Substitutions in a minibinder against a putative transcriptional regulator

The chemical problem at this site is to satisfy charged and nonpolar groups at once. The target, a putative transcriptional regulator from Pseudomonadota, presents arginines alongside aromatic rings and a loop rich in valine and proline. A binder must accommodate both kinds of surface, and burying a charge costs hydration that a new partner has to repay. All structures and binding outcomes described here come from computation, not measurement.

The target sequence is: MSKPSVPWCSVSATVDVISGKWKPTILYYLKDQPRRFNELRRLTPYITQRMLTLQLRALENDGIISRTVLGQVPPSVEYAITDRGLTLAPLLDQMGDWGEAYVRRSEEGAAREDATAPTSTAGSAAPRS

The starting binder, 71 residues forming two helices joined by a loop, is: QREREREEREEREEREEREKDELFDRLIDKYIEEFRKKHGLPDVNIDGIEDTIDILYDDIEEELERLFKLQ

Predicted complex (target, then binder):
């Protein structure tokens, strides 16, 4: 076993499964339906072919998605989220909600800094009136 | 000093990954062409031919790693 002697924790195990530049994006597209490899390519044109396959294989190796070869001539490969992978869906949804709130809070801070000091309430127009 | 060395190492690693991606893409073209000829498939863009990349990934990655070690 090549795992280091660093203390293990359950949060780190989850992060190891979902961490990867594109793993959340892939899971986003697979959570509702199976998809062929070429369909995933079209949905993610900004991911290189090598990186997409690396991320898919990592998720398959962790048991989060399944890979089925439907035909080889012409080629047809289908990916689907597994029952284990589906247990991540609520977690990913909550991570998305947290991230959206985090980004919105940063945008609201920038907008507030543009306003004049005495007017900070949401329904208030600038004191020009 | 240590900050500069870390930044230089990170830049080298990023360049190497881009080089691997580029080599992988060239190997893909080779393997897809050989696959098309072997199975009598048309040269036109057939829906699903890209799935050949997934099917041949292990072979392509193994050759990629071998070629990268020869550098």

The first round tests E17I, in the binder's first helix, where Glu17 forms a salt bridge with the target's Arg50. Our calculations indicate that it is neutral toward complex formation, and the starting design stays. Ile17 only grazes the target's Arg50 and Met51. The bridge seems dispensable, perhaps because the binder's Asp21 and Glu61 also pair with that arginine.

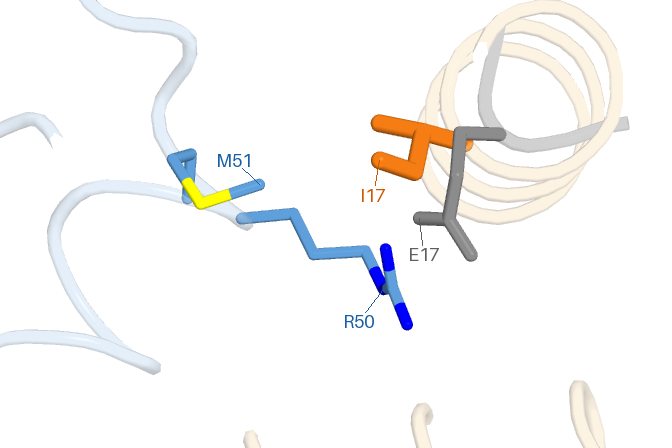
E17I near the target's Arg50 and Met51, with the old side chain in gray, the new one in orange and target residues in blue. Throughout, dashed lines are the polar contacts of just the one model drawn; the text counts only contacts that most of the models share.

Round two makes T52D in the second helix, where Thr52 lightly brushes the target's Pro75. For binding, the substitution is predicted to be very harmful. Asp52 presses against that proline, while the binder's Leu41 loses contact with the target's Val73. A carboxylate probably sheds water here without gaining a polar partner.

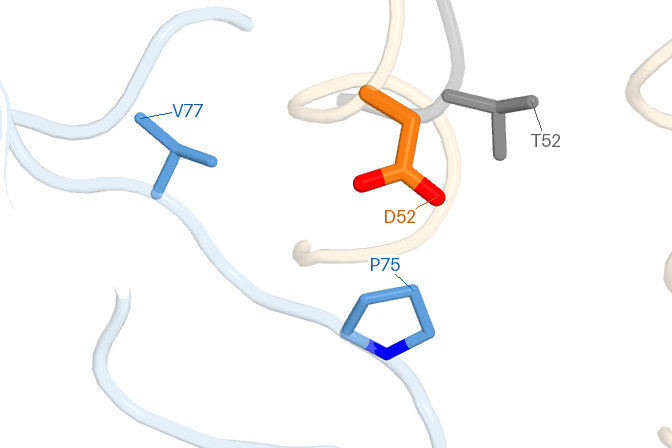
T52D beside the target's Pro75 and Val77.

Round three combines L41F, D54Q and E61A. Leu41, in the binder's loop, rests on the target's Val73; Asp54 bridges to target Arg57 and Arg67; and Glu61 bridges to target Arg50. Predicted binding falls relative to the best design so far. Phe41 finds no steady contact, and all those salt bridges disappear, although Gln54 keeps a hydrogen bond to the target's Tyr79. Lost charge pairing or lost packing could be responsible.

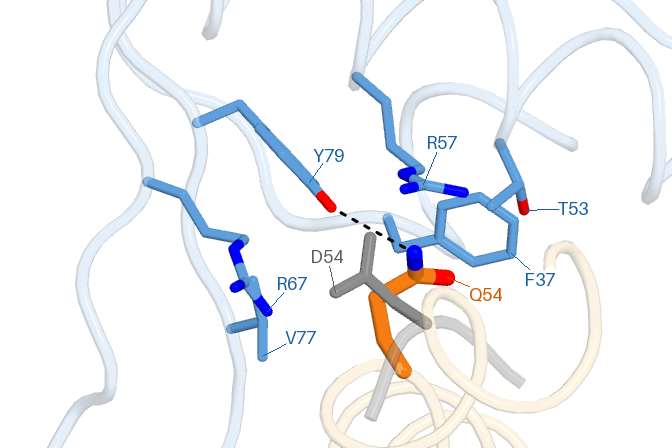
D54Q among the target's Phe37, Arg57, Arg67 and Tyr79.

Round four tests I55V, in the second helix, where Ile55 lies against the target's Pro75 and Val77. Our calculations indicate that it favors complex formation, and it is carried forward. Val55 touches target Val69 and Pro75, while the binder's Glu50 gains contact with target Phe37 and Arg41 and a backbone hydrogen bond with target Gln49. Removing one methylene may let the helix settle more comfortably.

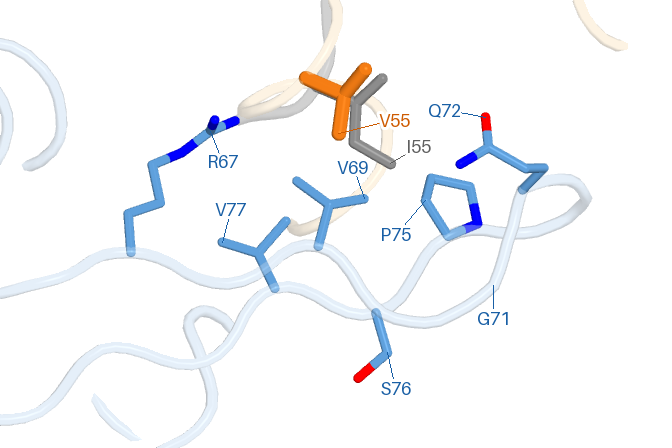
I55V near the target's Val69, Pro75 and Val77.

Round five makes D58E, where the binder's Asp58 pairs with the target's Arg57. For binding, it is predicted to be inconsequential, and it is not kept. Glu58 forms the same salt bridge, suggesting that the flexible arginine accommodates either length of acid.

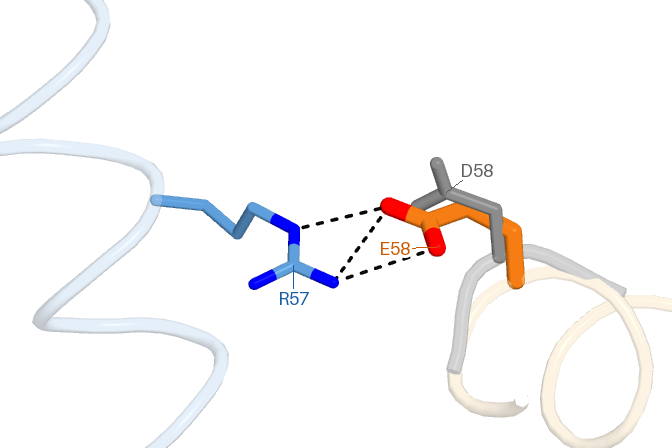
D58E beside the target's Arg57.

Round six tests H39Y, at the end of the first helix, where His39 contacts the target's Val73. Predicted binding drops sharply against the best design so far. Tyr39 has no steady partner, and the binder's Glu50 loses the contacts gained in round four. The larger ring may fit poorly here and shift the whole binder.

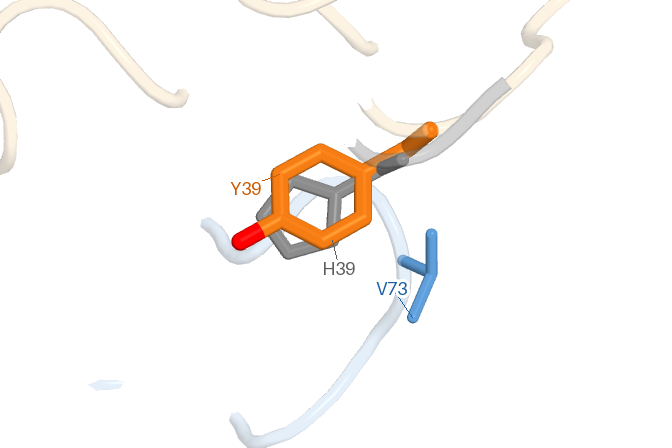
H39Y near the target's Val73.

Round seven combines H39Y, D51A and D54E. The binder's His39 touches target Val73, Asp51 bridges to target Arg36 and hydrogen-bonds to the backbone of Asn38 and Val77, and Asp54 bridges to target Arg67. Our calculations indicate that the set strongly disfavors complex formation. No reliable binding arrangement emerges, so new contacts cannot be read. Since H39Y is damaging alone, this says little about the other two substitutions.

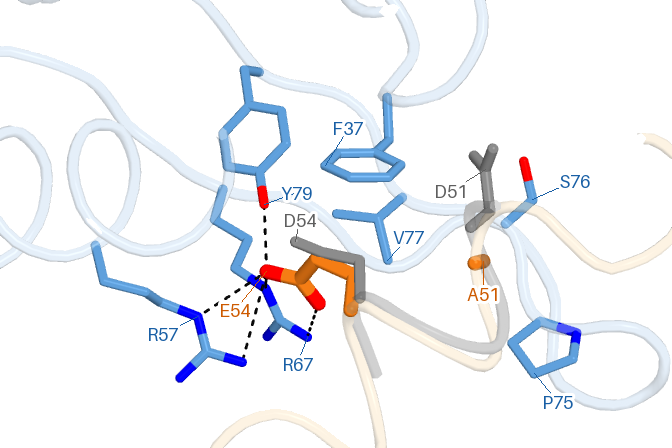
D54E and D51A with the target's Phe37, Arg57, Arg67 and Val77.

Round eight makes F35Y in the first helix, where Phe35 rests on the target's Pro75. The predicted effect on binding is negligible, and the substitution is not kept. Tyr35 touches target Val73 instead, apparently exchanging one nonpolar contact on this loop for a comparable one.

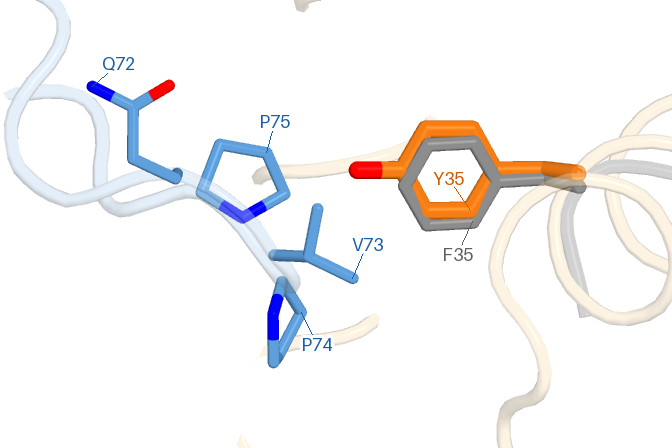
F35Y beside the target's Val73, Pro74 and Pro75.

Round nine tests L41F alone, replacing the binder leucine that contacts the target's Val73. Predicted binding falls far below that of the best design so far. Phe41 again makes no steady contact, and the binder's His39 also leaves that valine. The rigid ring probably cannot occupy the space that suits leucine.

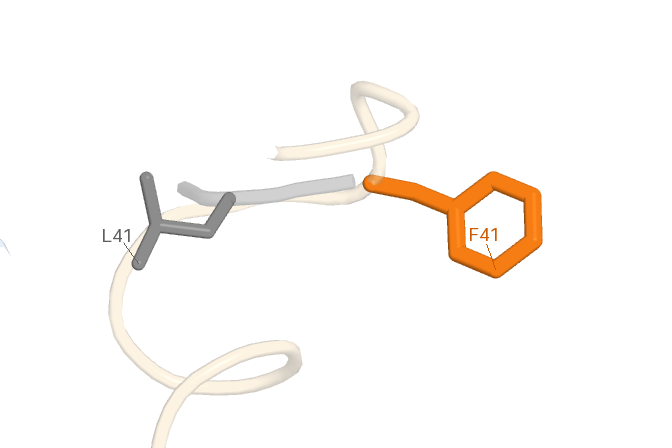
L41F, with the old binder laid onto the new pose and no target residue close enough to be drawn.

Round ten makes E50R, early in the second helix, where Glu50 lies against the target's Phe37, Asn38 and Arg41. Our calculations indicate that it strongly disfavors complex formation. The variant cannot be placed with confidence. Repulsion from target Arg41 is a plausible cause, though added bulk may also matter.

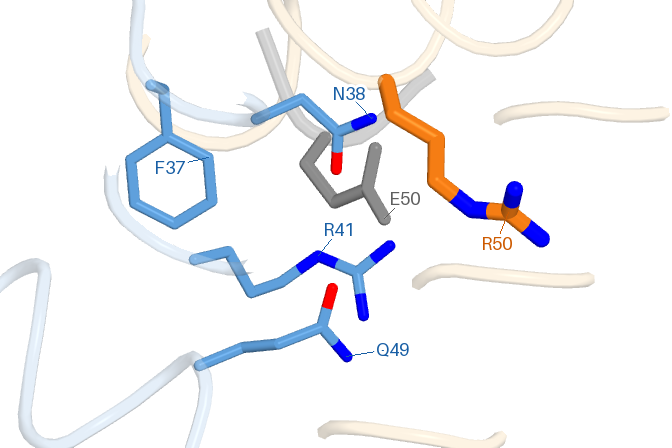
E50R with the target's Phe37, Asn38, Arg41 and Gln49.

Round eleven combines D51Q, I53Y and D54K. The binder's Asp51 and Asp54 pair with target Arg36 and Arg67, respectively, and Ile53 touches target Gln49. For binding, the combination is predicted to be very harmful, and its placement is unreliable. Removing two acids and adding a base probably suits an arginine-rich surface badly, but no single substitution can be blamed.

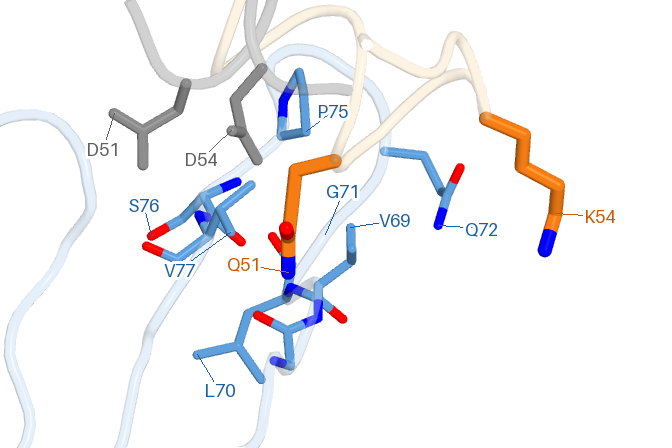
D51Q and D54K, with the variant laid onto the earlier design's pose, near the target's Val69, Pro75, Ser76 and Val77.

Round twelve tests D51A alone, at the binder aspartate that links target Arg36 with the backbone of Asn38 and Val77. Predicted binding is far down on the best design so far. Ala51 still touches target Ser76 and Val77, but the salt bridge and hydrogen bonds vanish, and the binder's Glu50 loses contacts too. The carboxylate appears to be an anchor, plausibly because backbone partners are fixed and help set the binder's position.

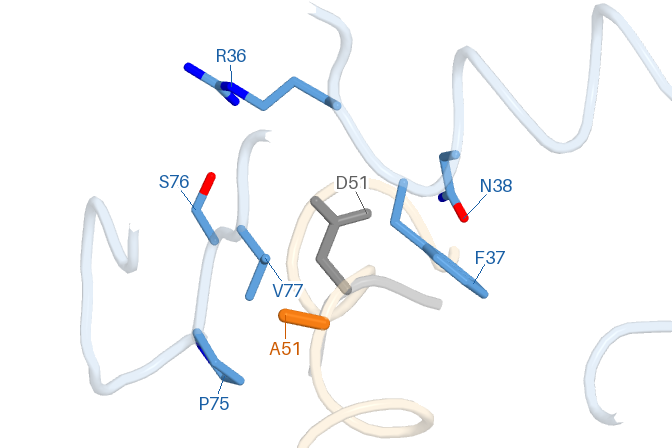
D51A among the target's Arg36, Asn38, Ser76 and Val77.

Round thirteen makes E17Q, at the binder glutamate paired with the target's Arg50. Our calculations indicate that it is neutral toward complex formation, and it is not kept. Gln17 offers that arginine a hydrogen bond instead, although the isoleucine result suggests that even this is unnecessary.

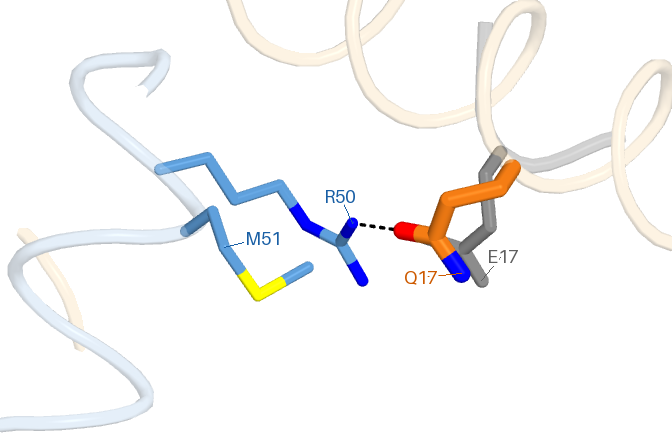
E17Q near the target's Arg50 and Met51.

Round fourteen combines D51S, D54N and Y57F. The binder's two aspartates pair with target Arg36 and Arg67, while Tyr57 lies on target Arg50, Thr53 and Leu54. For binding, the set is predicted to be highly detrimental. Ser51 merely touches target Ser76, Asn54 hydrogen-bonds to target Arg67 and Tyr79, and Phe57 keeps similar packing. Losing the Asp51 anchor might suffice, but the effects are not separated.

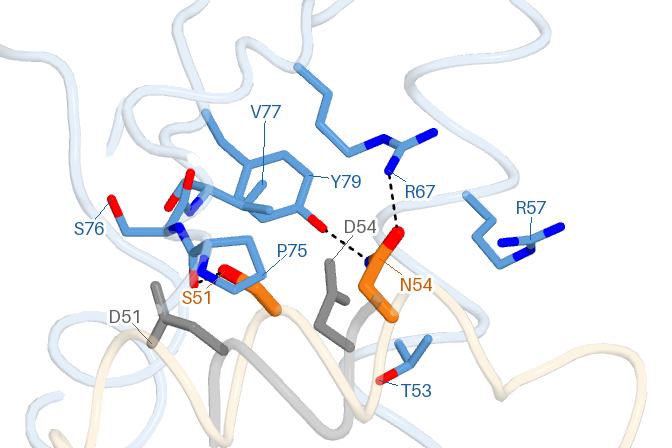
D54N and D51S with the target's Arg67, Ser76, Val77 and Tyr79.

Round fifteen combines E50D, I53F and E65D. The binder's Glu50 contacts target Phe37, Asn38 and Arg41, Ile53 touches target Gln49, and Glu65 grazes target Arg50. Predicted binding falls steeply from the best design so far. Asp50 retains only target Asn38, Phe53 adds contact with target Phe37, and Asp65 has no steady partner. The shorter acid at position 50 may lack reach, or the new ring may crowd it.

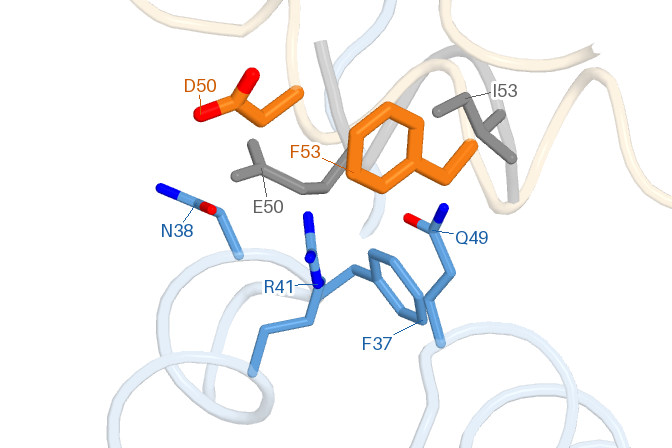
E50D and I53F beside the target's Phe37, Asn38, Arg41 and Gln49.

Round sixteen combines D54E, Y57F and D58E. The binder's Asp54 bridges to target Arg67, Tyr57 lies on target Arg50, Thr53 and Leu54, and Asp58 bridges to target Arg57. Our calculations indicate that the set favors complex formation, and all three are carried forward. Glu54 pairs with both target Arg57 and Arg67, Phe57 and Glu58 preserve their predecessors' contacts, and the binder's Glu50 gains a salt bridge with target Arg41. Longer acids may reach the arginines more easily, but D58E alone is neutral and neither other substitution is tested alone, so credit belongs to the set.

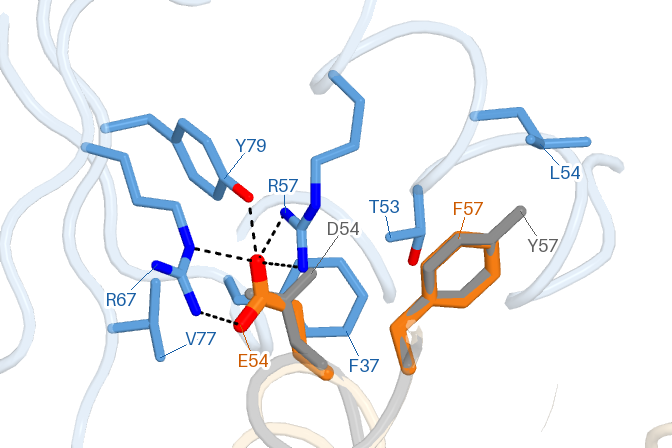
D54E and Y57F among the target's Thr53, Leu54, Arg57, Arg67 and Tyr79.

Round seventeen combines H39K, D51S and E54M. The binder's His39 touches target Val73, Asp51 holds target Arg36 and nearby backbone, and Glu54 pairs with target Arg57 and Arg67. For binding, the combination is predicted to be very harmful. Lys39 has no steady contact, Ser51 only skims the surface, and Met54 touches target Thr53 but cannot form salt bridges. Any of these changes could contribute.

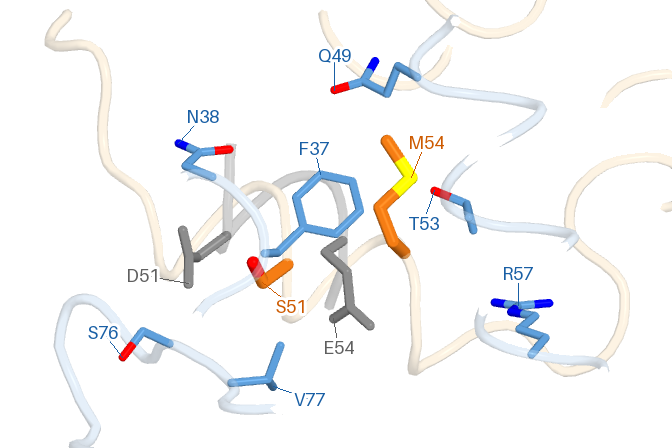
E54M and D51S with the target's Asn38, Thr53, Arg57 and Val77.

Round eighteen combines D47E, F57L and E58K. Asp47, in the binder's loop, grazes target Arg36; Phe57 lies on target Arg50, Thr53 and Leu54; and Glu58 pairs with target Arg57. Predicted binding drops far below the best design so far. Glu47 gains a salt bridge with target Arg42, but Leu57 loses steady contact and Lys58 sits near the like charge of target Arg67. Lost packing and repulsion probably outweigh the new pair.

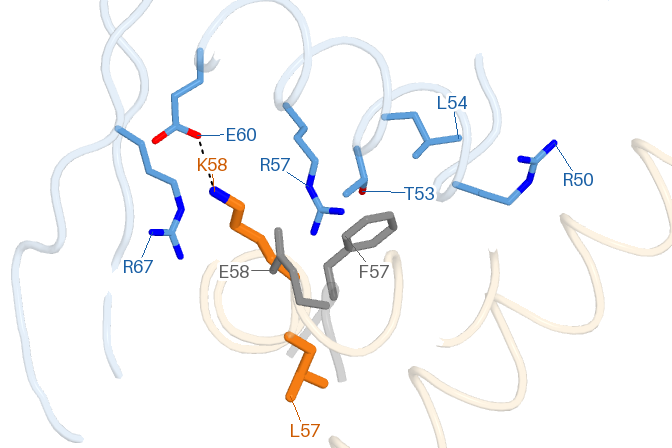
F57L and E58K with the target's Arg50, Thr53, Leu54, Arg57 and Arg67.

Round nineteen makes E17N, where the binder's Glu17 still pairs with the target's Arg50. Our calculations indicate that it is neutral toward complex formation, and it is not kept. Asn17 scarcely reaches the arginine, again suggesting that this position contributes little.

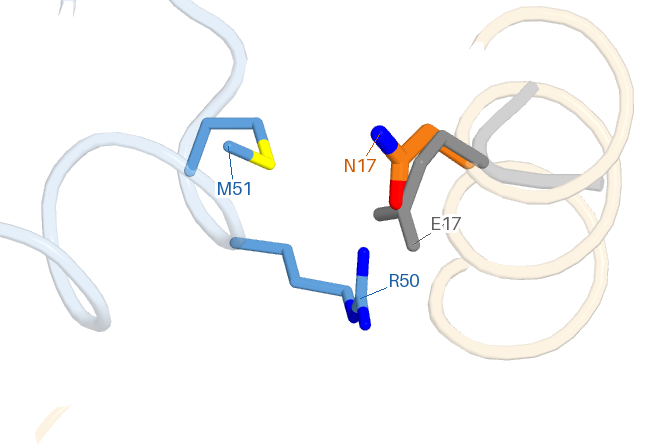
E17N near the target's Arg50 and Met51.

The best design overall is that of round sixteen, carrying D54E, I55V, Y57F and D58E. It is predicted to bind far better than the starting design, and its interface is modelled with confidence.

Its sequence is: QREREREEREEREEREEREKDELFDRLIDKYIEEFRKKHGLPDVNIDGIEDTIEVLFEDIEEELERLFKLQ

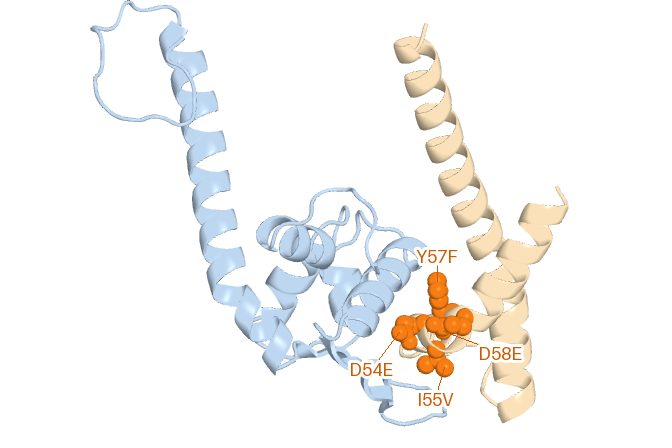
The final complex, with the target in pale blue, the binder in pale orange and side chains that differ from the start as orange spheres.

The predictions favor a binder whose second helix presents acids to the target's arginines. The clearest cases are Asp51, facing target Arg36 and the backbone of Asn38 and Val77, and Glu50, facing target Arg41. With less direct evidence, they favor glutamate at binder position 54, between target Arg57 and Arg67, either acid at 58, and an aromatic ring at 57 against target Thr53 and Leu54. Along the target's loop containing Val73 and Pro75, they favor modest, uncharged side chains on the binder: Val55, Thr52, His39 and Leu41. Binder position 35 accepts phenylalanine or tyrosine, and position 17 tolerates every replacement tried. The changes to avoid are removing the Asp51 carboxylate, placing bases among the target's arginines, putting an acid at position 52, and introducing larger aromatic side chains at 39 or 41.